# Fitting an antibody to the toxin RelE

A tyrosine stands out from a helix on the addiction module toxin RelE from the Parcubacteria group, amid greasy and charged neighbours. Here an antibody Fv is mutated against that surface, each step building on the best design so far, the current lead. All structures and binding effects below are computed, not measured.

Target: MSIKNFEIRFFDEALDFIYQLSEADKAKILAHIKTMETDFDTVYTKLLKSPIRELVVKKYRLLFFIKKNTIYFVRGFIKKSQKTPIQEIHKAEDIYKMMQ

Starting antibody: VH: QVQLQQPGADLVRPGVSVKLSCKASGYTQTDSTMNWVKQRPGQGLEWIGMINSEDDSTRLSQKFKDKATLTVDKSSSTAYMQLSSPTSEDSAVYYCARFAPQGKSKYYWGQGTLVTVSA VL: DIVLTQSPASLTVSLGQRATISCRASKSLSLFGYDFLEWYQQKPGQPPKLLIYRGSKLASGIPARFSGSGSRTDFTLTINPVEADDVATYYCQQGFSDPYTFGGGTKLEIK

Numbering runs sequentially along each chain. Antibody residues carry a heavy-chain or light-chain label; unlabelled residues are the target's.

## Step 1: heavy-chain A to L at position 100; light-chain Y to I at 34 and R to K at 54

Heavy-chain A100 grazes D16. Light-chain Y34 lies against R9, F10 and L15 and hydrogen-bonds to the F10 backbone, while light-chain R54 touches L15 and forms salt bridges with D12 and D16. How do the mutations alter the interaction?

Prediction: It is diminished, so the starting design stays.

Isoleucine loses R9 and the hydrogen bond, lysine only brushes D12, and leucine only brushes Q20. The missing polar links may explain the drop.

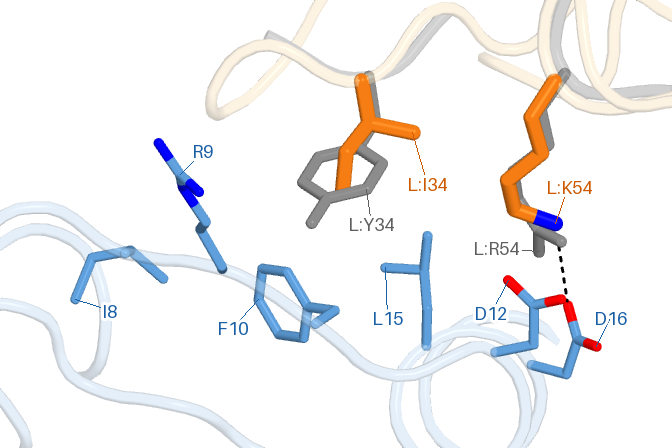
Light-chain Y to I at 34 and R to K at 54 near F10, D12 and D16, with old side chains gray, new ones orange and target residues blue. These views use one predicted model apiece and draw its polar contacts as dashes; a bond that most other predictions lack is treated as absent in the text.

## Step 2: light-chain F to L at position 32 and D to Y at 98

Light-chain F32, in CDR-L1, rests on I8, F10, I33, K34 and E37. Light-chain D98 makes a backbone hydrogen bond with E23 despite their like charges. Does the variant hold on any differently?

Prediction: Yes, it loses much of its hold.

No reliable pose emerges. Leucine may cover the patch less well than a ring, though either mutation could be responsible.

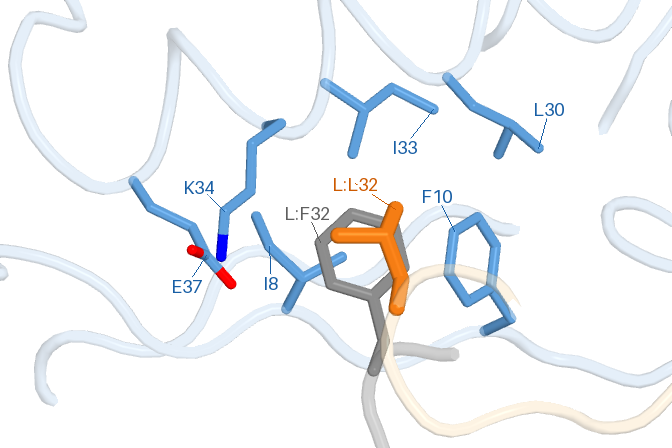
Light-chain F to L at 32 beside I8, F10 and I33.

## Step 3: light-chain L to W at position 31 and D to K at 98

Light-chain L31 touches L30, and light-chain D98 sits against E23. Does this pair raise binding?

Prediction: It doesn't; it lowers it sharply.

Tryptophan adds F10, L15 and I18. Lysine pairs with E23 but approaches the positive K26. Heavy-chain M50 and R59 lose contacts, so local gains may come at a cost elsewhere.

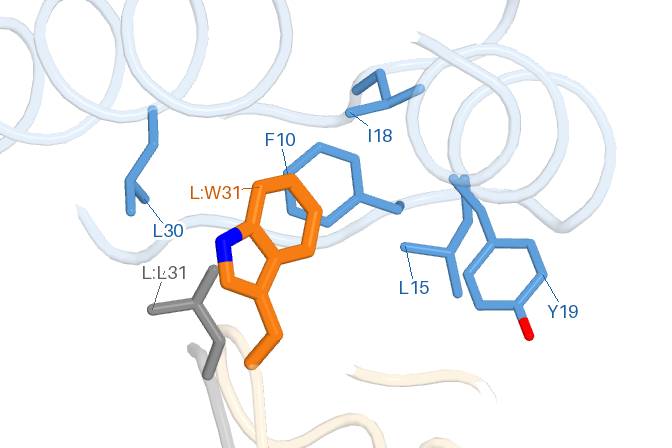
Light-chain L to W at 31 among F10, L15, I18 and L30.

## Step 4: heavy-chain S to H at position 32; light-chain Y to W at 34

Heavy-chain S32 has no lasting contact, while light-chain Y34 bonds to the F10 backbone. How does binding change?

Prediction: It erodes badly.

The complex cannot be placed with confidence. Tryptophan lacks tyrosine's hydroxyl, which may matter, but histidine could share the blame.

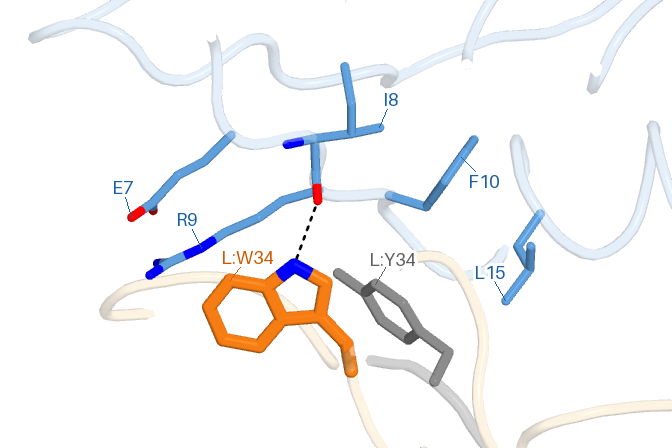
Light-chain Y to W at 34 near R9, F10 and L15.

## Step 5: heavy-chain F to V at position 99 and P to K at 101; light-chain S to E at 97

In CDR-H3, heavy-chain F99 makes no steady contact and heavy-chain P101 skims D16. Light-chain S97 skims E23 and K26. How does the variant's affinity compare with the current lead's?

Prediction: It outperforms the lead and replaces it.

Valine grazes Q20, lysine grazes E13, glutamate has no steady partner, and some contacts elsewhere disappear. The contacts do not explain this gain.

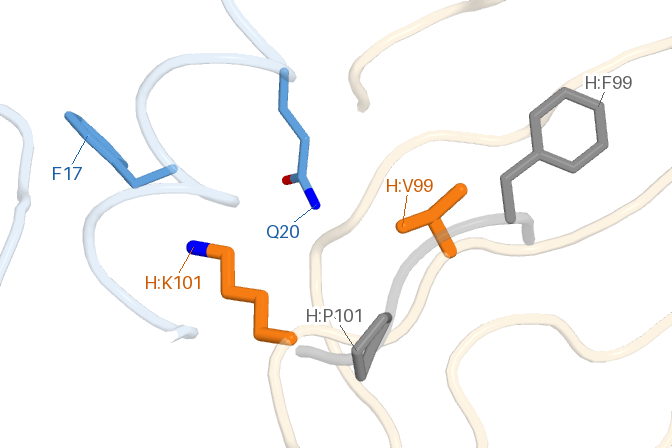
Heavy-chain P to K at 101 and F to V at 99 with F17 and Q20, the old binder laid onto the new pose.

## Step 6: light-chain L to Y at position 31 and F to Y at 32

Light-chain L31 reaches only L30, and light-chain F32 covers the patch from I8 to E37. What happens to the interaction?

Prediction: It is enhanced, and both tyrosines carry forward.

Light-chain Y31 spreads over F10, L15, Y19 and L30. Light-chain Y32 gives up I33 and K34 but keeps I8 and F10 and hydrogen-bonds to E37. A ring with a polar tip plausibly suits a greasy patch edged by an acid, though neither mutation is tested alone.

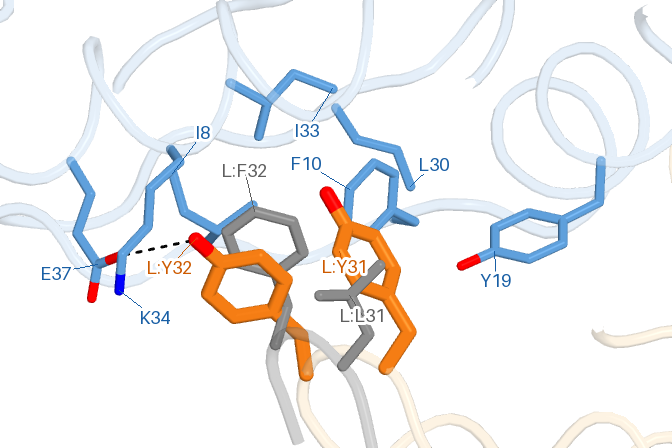
Light-chain F to Y at 32 and L to Y at 31 near F10, Y19 and E37.

## Step 7: heavy-chain R to L at position 59 and S to K at 105

Heavy-chain R59, in CDR-H2, bonds to the backbone of Q20 and L21 and leans on L21 and S22. Heavy-chain S105 hydrogen-bonds to D16. Is the grip any different?

Prediction: Yes, it is far weaker.

No dependable pose is found. Leucine's side chain cannot donate hydrogen bonds as arginine's does, and lysine may be too long for serine's place.

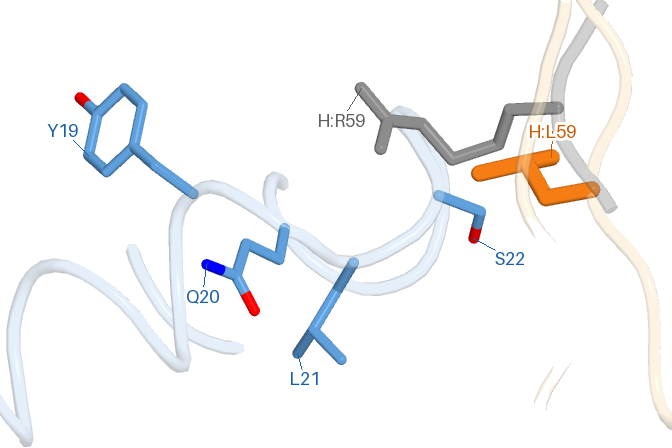
Heavy-chain R to L at 59 near Q20, L21 and S22, the variant laid onto the earlier design's pose.

## Step 8: heavy-chain T to L at position 33; light-chain D to N at 98

Heavy-chain T33 rests on Q20, and light-chain D98 still faces E23. Do these mutations raise binding?

Prediction: They don't; binding falls steeply.

Asparagine would remove a charge repulsion, yet the pose becomes uncertain, leaving no contacts to explain why.

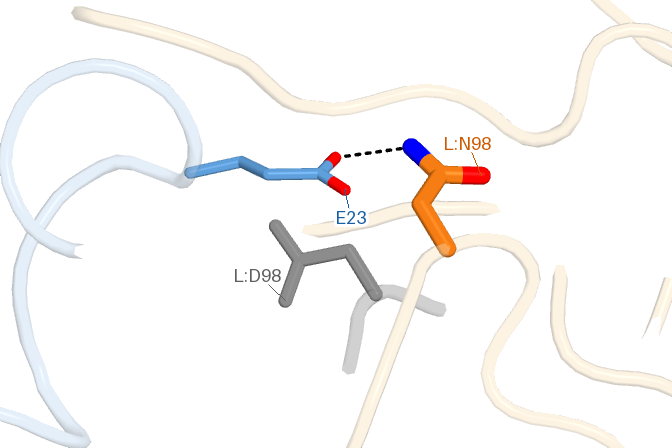
Light-chain D to N at 98 beside E23.

## Step 9: heavy-chain S to Y at position 105; light-chain Y to N at 34 and F to W at 36

Heavy-chain S105 bonds to D16, light-chain Y34 holds F10 and L15, and light-chain F36 meets L15 and Y19. What do the changes do to binding?

Prediction: They erode it severely.

The model settles on no trustworthy pose. Asparagine offers less packing surface, and the two larger side chains may crowd the helix.

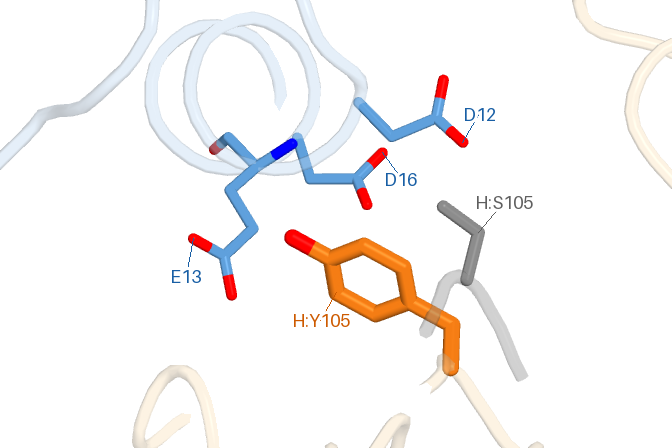
Heavy-chain S to Y at 105 near D12, E13 and D16.

## Step 10: heavy-chain N to E at position 52; light-chain Y to F at 31 and R to K at 54

Heavy-chain N52 brushes I78, light-chain Y31 spans F10, L15, Y19 and L30, and light-chain R54 pairs with D12. How does the variant compare in affinity?

Prediction: It falls far short of the current lead.

Glutamate packs against I78, phenylalanine loses L15, and lysine takes up L15 and D16 instead of D12. Light-chain E97 now nears E23. That repulsion may contribute, but these shifts hardly explain so large a drop.

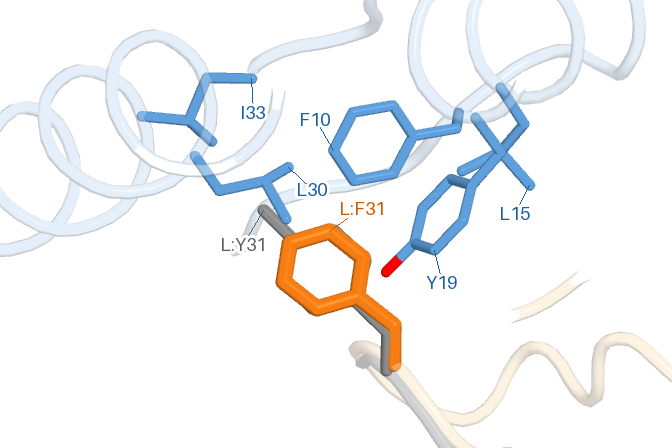
Light-chain Y to F at 31 among F10, L15, Y19 and L30.

## Step 11: heavy-chain E to Y at position 54 and D to E at 55; light-chain Y to S at 32

Both heavy-chain acids touch I78, and heavy-chain D55 also pairs with K59. Light-chain Y32 holds I8, F10 and E37. How is the interaction altered?

Prediction: It is greatly diminished.

The pose is unresolved. Serine is probably too short to span tyrosine's patch, and the heavy-chain changes may add to the loss.

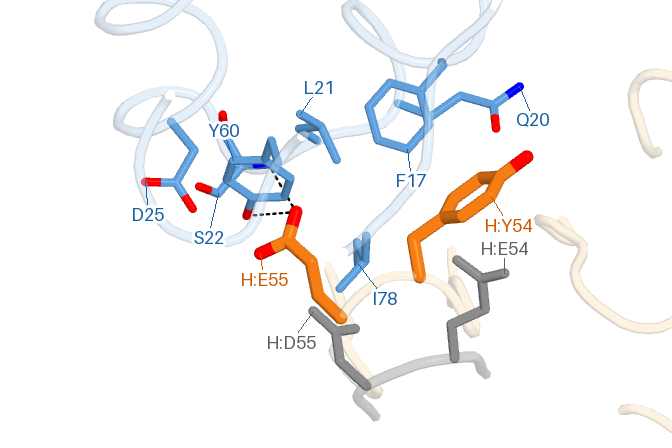
Heavy-chain D to E at 55 and E to Y at 54 near F17, L21 and I78.

## Step 12: light-chain Y to F at position 32 and R to A at 54

Light-chain Y32 hydrogen-bonds to E37, and light-chain R54 forms a salt bridge with D12. Does the antibody hold on differently?

Prediction: Yes, it loses hold by a wide margin.

No convincing pose remains. Each mutation removes a group that binds a target acid, a likely reason for the decline.

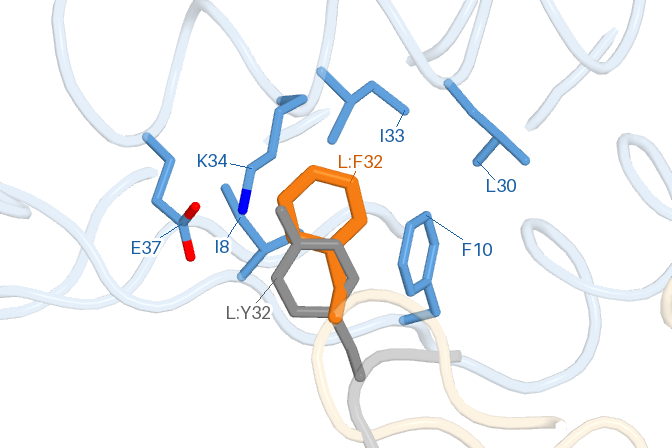
Light-chain Y to F at 32 near I8, F10 and E37.

## Step 13: heavy-chain K to R at position 106; light-chain Y to I at 31 and F to L at 36

Heavy-chain K106 has no steady contact. Light-chain Y31 and F36 both cover L15 and Y19, the former also reaching F10 and L30. Does the trio raise binding?

Prediction: It does, and the variant becomes the current lead.

Isoleucine touches only Y19, leucine keeps L15 and Y19, and arginine finds no lasting partner. Elsewhere, heavy-chain T33 bonds to Q20, light-chain Y32 regains I33 and light-chain Y34 regains R9. Smaller side chains may let their neighbours settle closer.

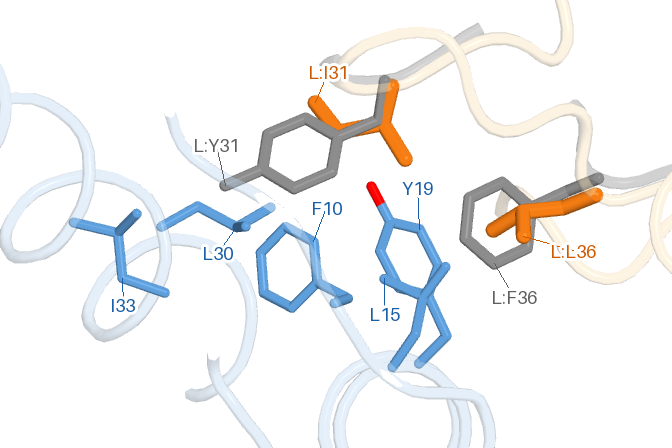
Light-chain Y to I at 31 and F to L at 36 around L15 and Y19.

## Step 14: heavy-chain D to N at position 55; light-chain I to Y at 31 and Y to L at 53

Heavy-chain D55 pairs with K59, light-chain I31 meets Y19, and light-chain Y53, a framework residue, hydrogen-bonds to D12. How does binding respond?

Prediction: It erodes heavily.

The placement is unreliable. Tyrosine at light-chain 31 served in an earlier lead, so suspicion falls more on removing the charge facing K59 and the hydroxyl facing D12.

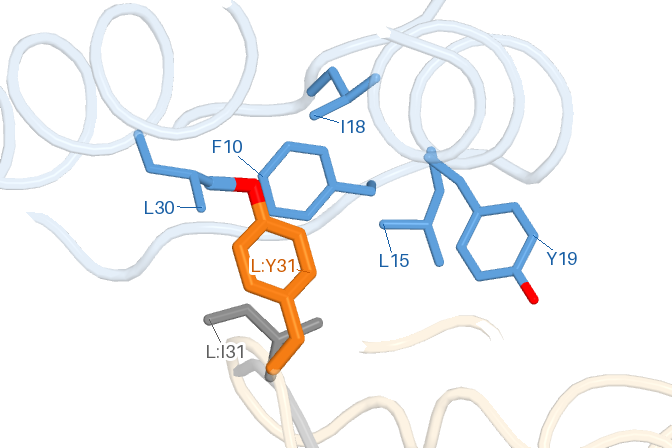
Light-chain I to Y at 31 near F10, L15 and Y19.

## Step 15: heavy-chain S to N at position 105; light-chain Y to M at 32 and R to K at 54

Heavy-chain S105 bonds to D16, light-chain Y32 bonds to E37, and light-chain R54 now lies on L15. Where does the variant's affinity stand?

Prediction: It is far below the current lead's.

Asparagine loses D16. Methionine keeps I8, F10 and I33 and adds K34, but loses E37. Lysine gains salt bridges with D12 and D16, apparently too little to offset the lost hydrogen bonds.

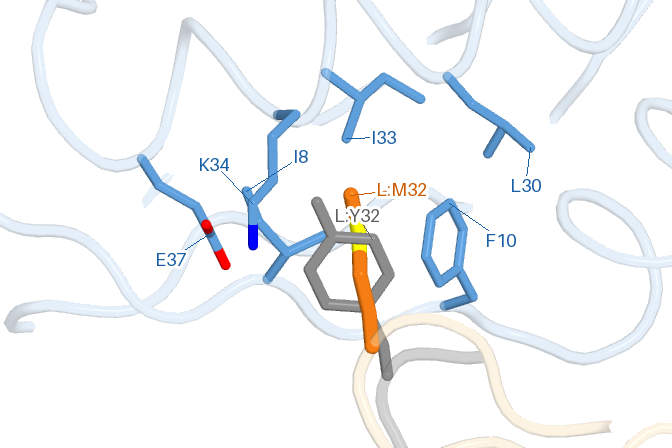
Light-chain Y to M at 32 among I8, F10, I33 and E37.

## Step 16: heavy-chain M to Q at position 50; light-chain L to G at 36 and G to K at 95

Heavy-chain M50 packs against Q20, light-chain L36 covers L15 and Y19, and light-chain G95 grazes Y19. What becomes of the interaction?

Prediction: It is strongly diminished.

Glycine makes no steady contact, while glutamine and lysine only skim Q20 and Y19 respectively. The pose shifts and heavy-chain T33 releases Q20, perhaps because the helix has lost support.

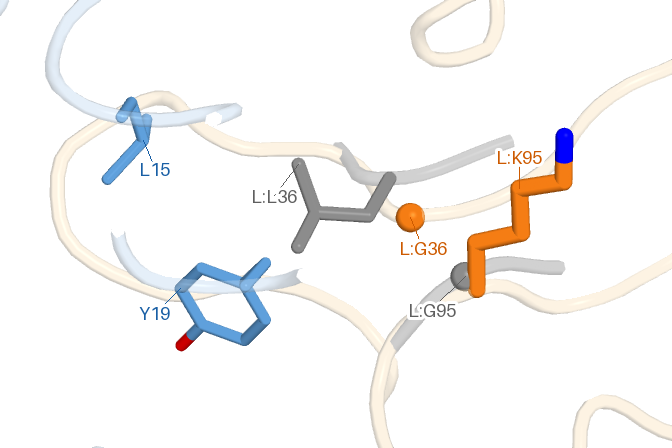
Light-chain L to G at 36 and G to K at 95 beside L15 and Y19.

## Step 17: heavy-chain D to L at position 55; light-chain I to F at 31 and Y to R at 32

Heavy-chain D55 holds K59 and I78, light-chain I31 touches Y19, and light-chain Y32 spans I8, F10, I33 and E37. Does the hold change?

Prediction: Yes, it loosens greatly.

Leucine adds F17, Q20 and L21, phenylalanine moves onto F10, L15 and L30, and arginine pairs with E37 but loses I33. The K59 salt bridge goes, and heavy-chain R59 loses its bond to Q20. The new contacts seem a poor trade.

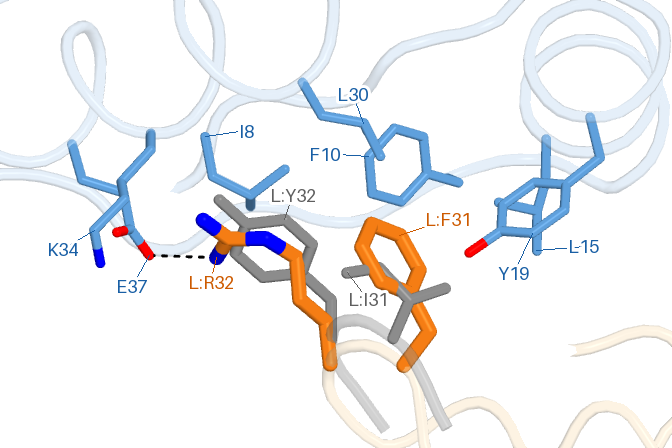
Light-chain Y to R at 32 and I to F at 31 near F10, L15 and E37.

## Step 18: heavy-chain T to L at position 33 and G to H at 103; light-chain G to Q at 95

Heavy-chain T33 hydrogen-bonds to Q20, heavy-chain G103 brushes E13, and light-chain G95 brushes Y19. Do these mutations raise binding?

Prediction: They don't; they lower it.

Leucine still touches Q20 but loses the hydrogen bond, a plausible cost. Histidine finds no steady partner, and glutamine only grazes Y19.

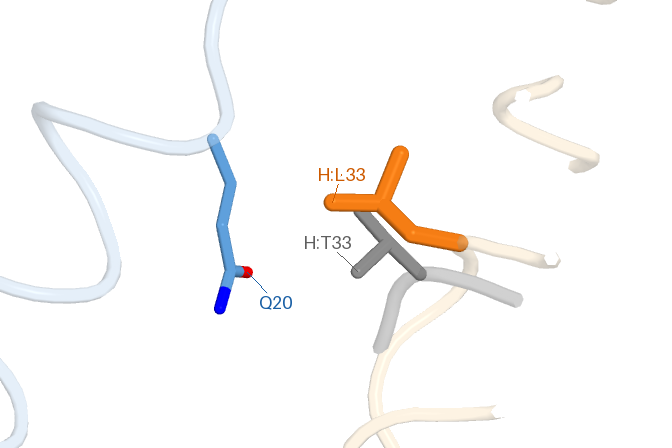
Heavy-chain T to L at 33 beside Q20.

## The best design

The step 13 design is the best overall, with a confidently modelled interface and far better predicted binding than the start. It carries heavy-chain V99, K101 and R106 and light-chain I31, Y32, L36 and E97.

Final antibody: VH: QVQLQQPGADLVRPGVSVKLSCKASGYTQTDSTMNWVKQRPGQGLEWIGMINSEDDSTRLSQKFKDKATLTVDKSSSTAYMQLSSPTSEDSAVYYCARVAKQGKSRYYWGQGTLVTVSA VL: DIVLTQSPASLTVSLGQRATISCRASKSLSIYGYDLLEWYQQKPGQPPKLLIYRGSKLASGIPARFSGSGSRTDFTLTINPVEADDVATYYCQQGFEDPYTFGGGTKLEIK

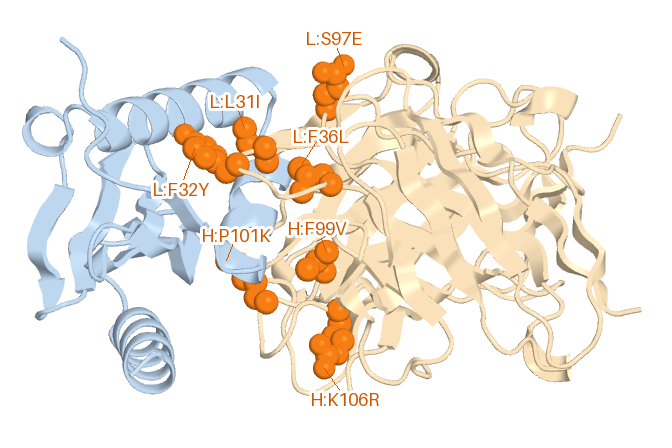
The whole final complex, target pale blue and binder pale orange, with side chains that differ from the start as orange spheres.

## What this target wants

Because mutations always come in groups, each preference is an inference. The predictions favor tyrosines at light-chain 32 and 34, which cover the patch around F10 while hydrogen-bonding to E37 and the F10 backbone. Over L15 and Y19, they favor medium-sized hydrophobic side chains, isoleucine at light-chain 31 and leucine at 36.

Around that core, they favor well-matched polar partners: heavy-chain T33 for Q20, supported by packing from heavy-chain M50; heavy-chain R59 for the backbone of Q20 and L21; heavy-chain D55 for K59; and heavy-chain S105 for D16. Light-chain Y53 and K57 meet D12. Every variant replacing light-chain R54 or D98 fares worse, even though the latter sits beside a like charge.

The predictions argue against tryptophan in CDR-L1, stripping light-chain 36 down to glycine, and trading hydrogen bonds or salt bridges for extra greasy contact.